The target is a SpoIIIAH-like family protein from Caldicellulosiruptor naganoensis: MEVSKQVDTGGENVLDEIKLRREIERSKEINALKNLRDEKADEDSRKLIDKKISEIVDNTNKEMICENVFSSKGIGDCTVLFSGDIVYVITQKKLSKQQVIQIQSTVMNVFRVKIDRIRITSSSQ

Our starting binder is a nanobody: EVQLQESGGGLVQAGGSLRLSCAASGRTSRIIIMGWFRQAPGKEREFVAEIFKYVDEDYYADSVKGRFTISRDNAKNTVYLQMNSLKPEDTAVYYCAADVSYRPEFDYWGQGTQVTVSS

Folding the sequences together gives this model.
Amino acid sequence: MEVSKQVDTGGENVLDEIKLRREIERSKEINALKNLRDEKADEDSRKLIDKKISEIVDNTNKEMICENVFSSKGIGDCTVLFSGDIVYVITQKKLSKQQVIQIQSTVMNVFRVKIDRIRITSSSQ
Amino acid sequence: EVQLQESGGGLVQAGGSLRLSCAASGRTSRIIIMGWFRQAPGKEREFVAEIFKYVDEDYYADSVKGRFTISRDNAKNTVYLQMNSLKPEDTAVYYCAADVSYRPEFDYWGQGTQVTVSS
Repeated sequence: MEVSKQVDTGGENVLDEIKLRREIERSKEINALKNLRDEKADEDSRKLIDKKISEIVDNTNKEMICENVFSSKGIGDCTVLFSGDIVYVITQKKLSKQQVIQIQSTVMNVFRVKIDRIRITSSSQ
Repeated sequence: EVQLQESGGGLVQAGGSLRLSCAASGRTSRIIIMGWFRQAPGKEREFVAEIFKYVDEDYYADSVKGRFTISRDNAKNTVYLQMNSLKPEDTAVYYCAADVSYRPEFDYWGQGTQVTVSS
């Protein structure tokens, strides 16, 4: 449990906090949709709810795929968030030109978004 | 389909400053990186500085670090090169370039603007 170690060590705790909040909010949203689905009588409403659940799961999977790819390429620990049709990539350290290009290319391929829908920020400044 | 137009070159004494501008037109939404290169007579063209369009990251050649600053104004599709503490060795034709692919080569080039630094 590293969340309680928010001592003055810097950006690593920030990334862990962001990932934890993502997991909490996504679980809450999925649970609320499941409860709503159980209350609905008609099949069309259930299908719409199931589609929304699938979208949350798919987006979370794409975020995790990108995070794993970046870790394997030596970019370091990072957090990927898809919200409002924008993919946010928050990295722990300053990035070289090649690393920025790798992030952009990977996100465009995984999320199928154009470059202007990607925001990259370093938590260490 | 991307056109680049440099401006701001000229003659300046050593120690002086100049600010170059490069305006992009056409399909500017495709631009990933804009940068500056220079070529002195009898030398190969060399990298000076570059900046990402959608990321706050810029990079410089070692020979200009601390003296030159690249910046951008995305609303005007323009990049700037602020050149301070100019030296005679900075004398060159300065070219603006734009990268719209994820390849090492820049895809579009301006015609260049002359910078001459007198001693």

We number each chain sequentially, without an antibody numbering scheme. The site takes in a target helix running from K97 to M108, strand residues I118, I120 and S122, and loop residues L95, S96, I115, D116 and Q125. Every structure and outcome here comes from computation, and nothing is measured at the bench. The starting design, our first baseline, cannot be placed on the target with confidence.

## Round 1

D58E/Y102L/P104G outperforms the start in silico and becomes the baseline. A defined pose appears. In CDR3, L102 rests on the target's S105, and G104 grazes its K97 and I101, while E58 in CDR2 finds no lasting partner. Trading proline for glycine may free the loop to settle, but the three changes share the credit.

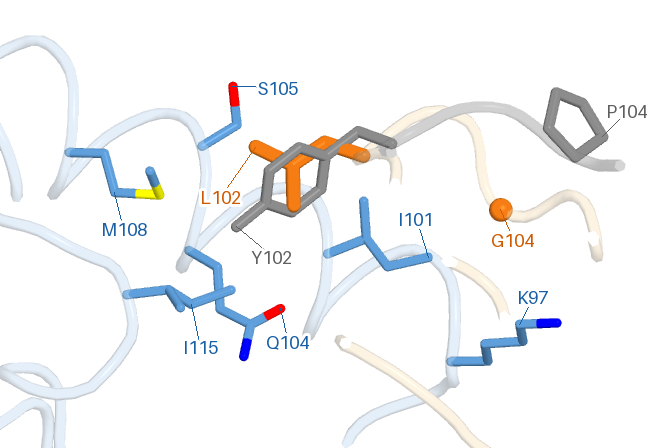
Y102L and P104G near target K97, I101 and S105, with old side chains gray, new ones orange and target residues blue. Only one of the repeated predictions is pictured each time, with dashes for its possible hydrogen bonds; the description keeps to bonds found in a majority of the models.

## Round 2

With K53S/E58T/L102F, predicted binding is sharply reduced. Binder positions 53 and 58 have no stable contacts to lose, whereas L102 lies against the target's S105. A rigid ring may fit poorly there, or the CDR2 changes may disturb their loop. With no reliable pose, we cannot tell.

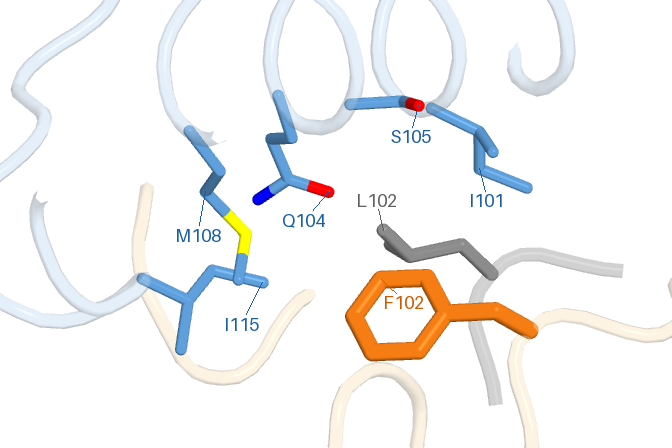
L102F, overlaid on the baseline pose, beside target I101, S105 and M108.

## Round 3

V55L/Y59F/F106H is expected to be a much weaker binder, and its placement is uncertain. In the baseline, V55 packs against target V100 and I120, and F106 only brushes K97. The binder's Y59 lies on target S96 and K97 and hydrogen-bonds to the L95 backbone. Phenylalanine lacks the hydroxyl that presumably makes this bond.

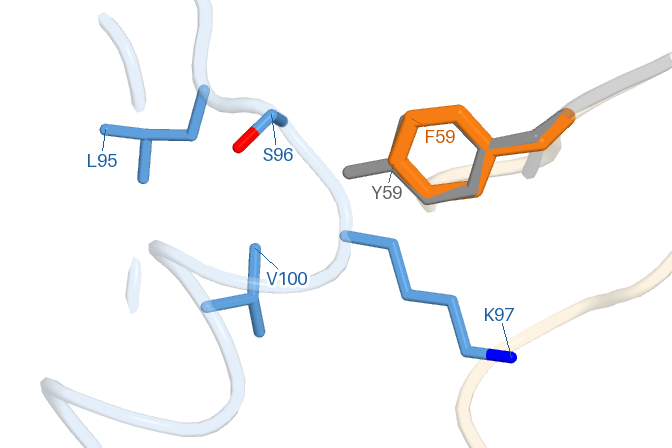
Y59F, superposed on the baseline pose, with target L95, S96 and K97.

## Round 4

F52V/Y54M/Y59M/L102M underperforms badly in silico. The baseline's F52 covers K97, V100, I101 and Q104 on the target helix, and its Y54 meets target I115 and D116. Three aromatic rings go at once, along with the leucine beside target S105. Smaller or more flexible replacements probably cannot cover the same surface, and no convincing pose remains.

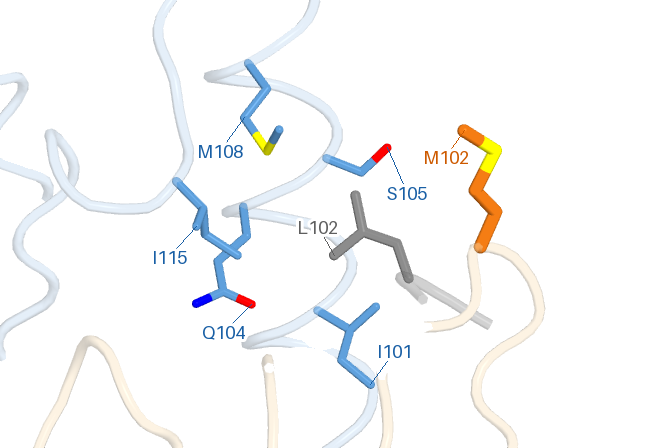
L102M, set onto the baseline pose, near target I101, S105 and M108.

## Round 5

The predicted effect of I32Y/Y54R/Y59F/F106W is strongly negative. Binder I32, in CDR1, and Y54 both lean on the target's I115, so a bulky ring and a charged side chain could upset that patch. Position 59 also loses its hydroxyl again, and 106 grows larger. The model no longer settles on a complex.

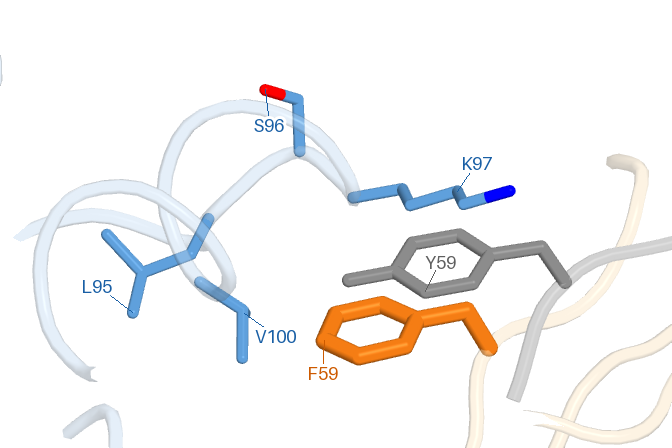
Y59F with target L95, S96, K97 and V100.

## Round 6

For E50F/F52T/Y54V/Y59T, the modelled interaction gets far weaker. The binder's E50 forms a salt bridge with target K97, which phenylalanine cannot do. The rings at 52, 54 and 59 also shrink to short, branched side chains. Losing both charge pairing and packing plausibly explains why the pose dissolves.

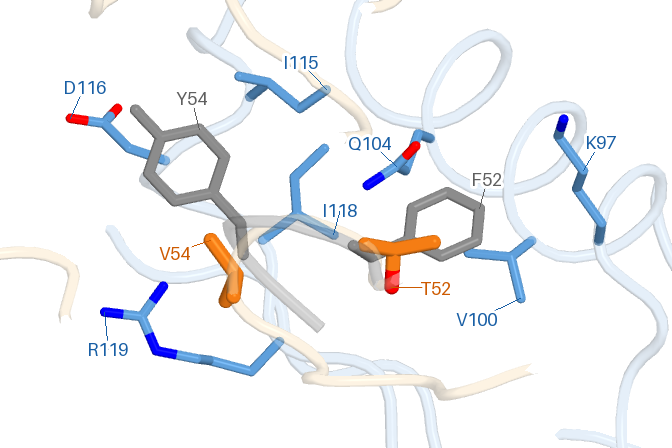
F52T and Y54V, placed on the baseline pose, near target V100, Q104, I115 and D116.

## Round 7

Y54H/E57F falls far below the baseline in silico. Histidine puts a smaller, more polar ring where Y54 meets target I115 and D116. Phenylalanine replaces a glutamate that only skims target K94, L95, V100 and S122. Without a dependable pose, the contacts cannot tell us which change matters.

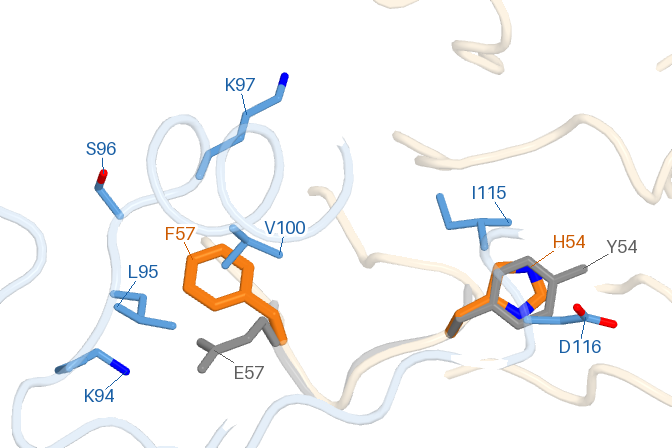
E57F and Y54H, mapped onto the baseline pose, with target L95, V100, I115 and D116.

## Round 8

I33H/E57Y/Y59S/G104Y is expected to be a weaker binder, again with no clear placement. Binder positions 33, 57 and 104 touch the target only lightly in the baseline. The clearest loss is at 59, where serine is probably too short to replace tyrosine along target L95 to K97.

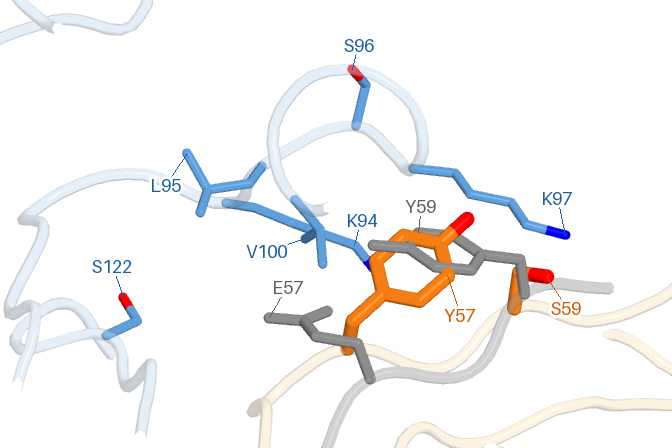
E57Y and Y59S beside target K94, L95, S96 and K97.

## Round 9

With E57F/V100T, predicted binding is greatly improved, and we have a new baseline. Where glutamate made glancing contact, F57 packs against target L95, V100, I120, S122 and Q125. A nonpolar ring suits this largely hydrophobic patch, although the binder's V55 gives up its contact with target V100.

Binder position 100, in CDR3, makes no consistent contact as either valine or threonine. Yet F57 also appears in round 7, so the company it keeps matters: T100 may help shape CDR3, or H54 may be costly in that earlier setting.

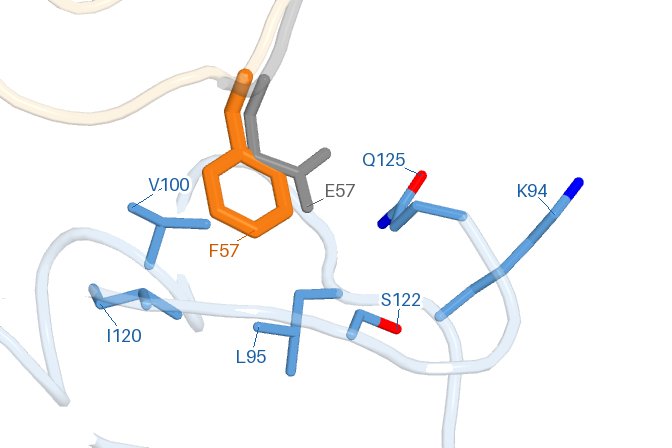
E57F among target L95, V100, I120, S122 and Q125.

## Round 10

R30S/Y54H/F106L has a large negative predicted effect. Binder R30 has no regular partner, Y54 sits on target I115 and D116, and F106 is at the fringe of K97. These contacts do not explain why the whole pose becomes uncertain, though F106 might support its own loop.

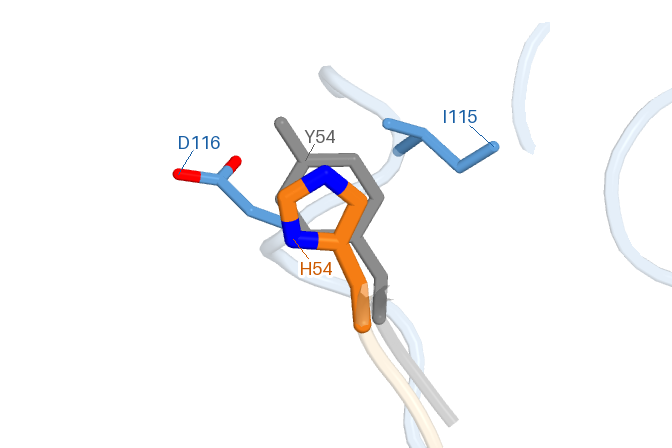
Y54H, overlaid on the baseline pose, next to target I115 and D116.

## Round 11

The modelled interaction gets much weaker with F57E/T100V/L102Y/G104P. This restores the starting sequence except for E58, so D58E alone evidently cannot secure a pose. We lose the F57 packing, and proline replaces G104, whose backbone hydrogen-bonds to target K97 in the current baseline.

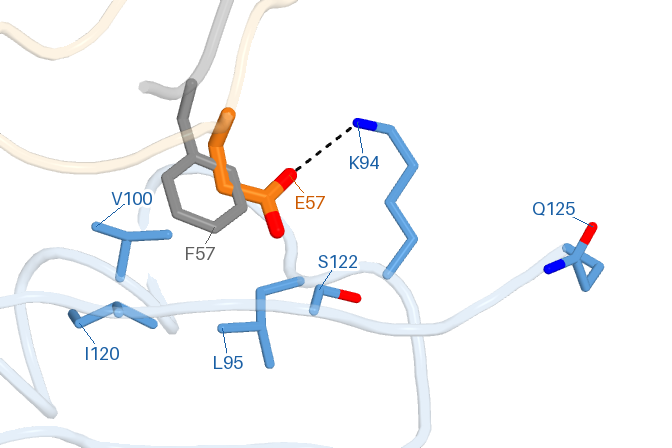
F57E with target L95, V100, I120 and S122.

## Round 12

I32M/E50Y underperforms by a wide margin in silico, leaving no trustworthy pose. Methionine alters the binder's contact with target I115, and tyrosine removes the salt bridge to K97. Both aromatic replacements of E50 accompany steep drops, which suggests that the charge matters, though neither is tested alone.

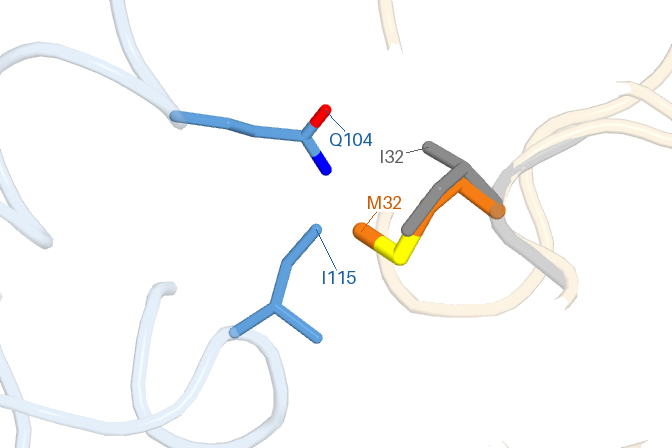
I32M, superposed on the baseline pose, near target Q104 and I115.

## Round 13

Y54T/G104W is expected to bind far more weakly, and its position on the target is unresolved. Threonine offers less surface to target I115 and D116. Tryptophan adds great bulk where the CDR3 backbone approaches target K97, and may crowd it.

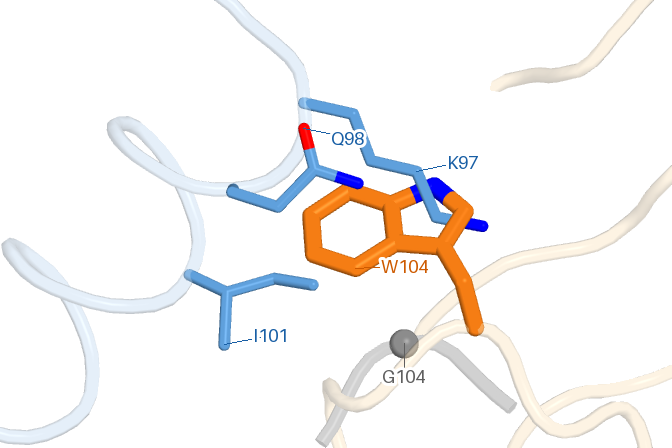
G104W, set onto the baseline pose, beside target K97, Q98 and I101.

## Round 14

Predicted binding is reduced with I33S/F57Y, though a pose survives. S33 drops isoleucine's packing on target K97 and I101. Y57 keeps target V100 and S122, picks up K94 and hydrogen-bonds to the L95 backbone, but no longer packs on L95, I120 or Q125.

Nearby, binder E58 gains a backbone hydrogen bond to target K94. However, F52 leaves target Q104, and Y59 loses its L95 packing and its bond to the S96 backbone. The new polar contacts apparently do not repay those losses.

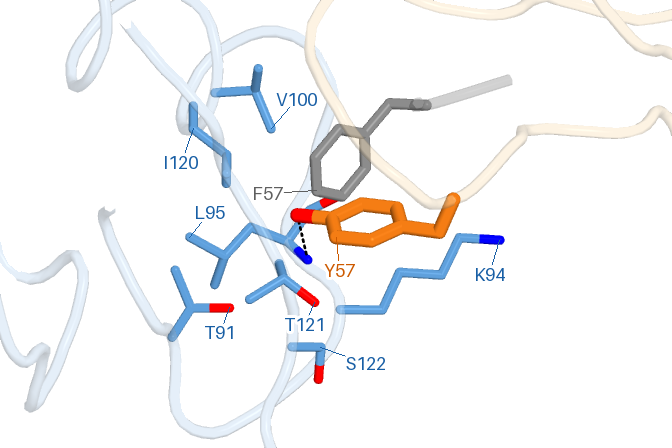
F57Y among target K94, L95, V100, I120 and S122.

## Round 15

F52N/R103Q/G104Q makes the modelled interaction far weaker. The small, polar N52 loses the ring's hold on the target helix, and Q103 loses a faint contact with I101. Glutamine at binder position 104 trades the backbone bond to K97 for slight contacts with target I101, Q104 and I115.

Binder I32, F57 and Y59 also shed contacts, suggesting that the whole interface loosens.

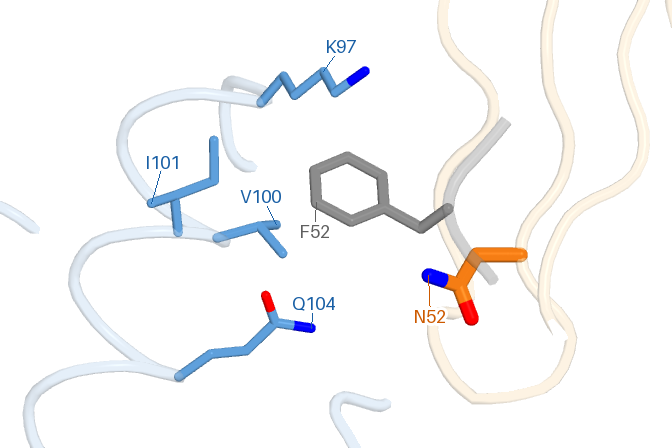
F52N facing target K97, V100, I101 and Q104.

## Round 16

R30S/I33S/Y54H/L102Y outperforms the baseline in silico and is carried forward. Y102 packs on target I101, M108 and I115, which leucine only grazed, so its broad ring is a plausible source of the gain. H54 keeps tyrosine's contacts with target I115 and D116.

Binder position 30 stays out of steady contact, S33 gives up target K97 and I101, and F52 loses Q104. All four changes appear in earlier designs that underperform, so their value seems to depend on context.

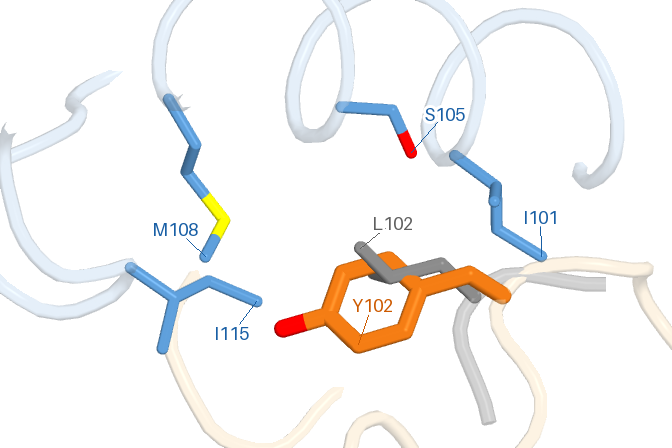
L102Y with target I101, S105, M108 and I115.

## What the target asks for

The round 16 design is the best overall, with a confidently modelled interface and predicted binding far above the start: EVQLQESGGGLVQAGGSLRLSCAASGRTSSIISMGWFRQAPGKEREFVAEIFKHVDFEYYADSVKGRFTISRDNAKNTVYLQMNSLKPEDTAVYYCAADTSYRGEFDYWGQGTQVTVSS

It carries R30S/I33S/Y54H/E57F/D58E/V100T/P104G, with the original tyrosine back at 102.

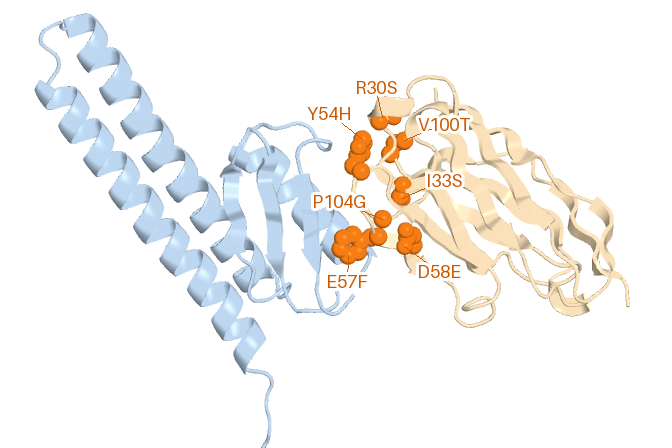
The final complex, with the target pale blue, the binder pale orange and side chains that differ from the start as orange spheres.

The predictions favor an interface led by CDR2. Around target K97, they favor an acidic E50 for the salt bridge, F52 across the helix, and Y59 hydrogen-bonding to the backbone from L95 to K97. The target's L95, V100 and I120 patch suits a nonpolar ring at binder position 57, with V55 alongside on I120.

Target I115 gathers the binder's I32, a histidine or tyrosine at 54, and Y102, which also covers I101 and M108. In CDR3, the best designs keep glycine at 104 and threonine at 100.

The predictions argue against removing the charge at 50, shrinking the rings at 52 or 59, losing the hydroxyl at 59, returning 57 to glutamate, or adding bulk at 104. Because every round combines changes, these preferences remain inferences about residues working together.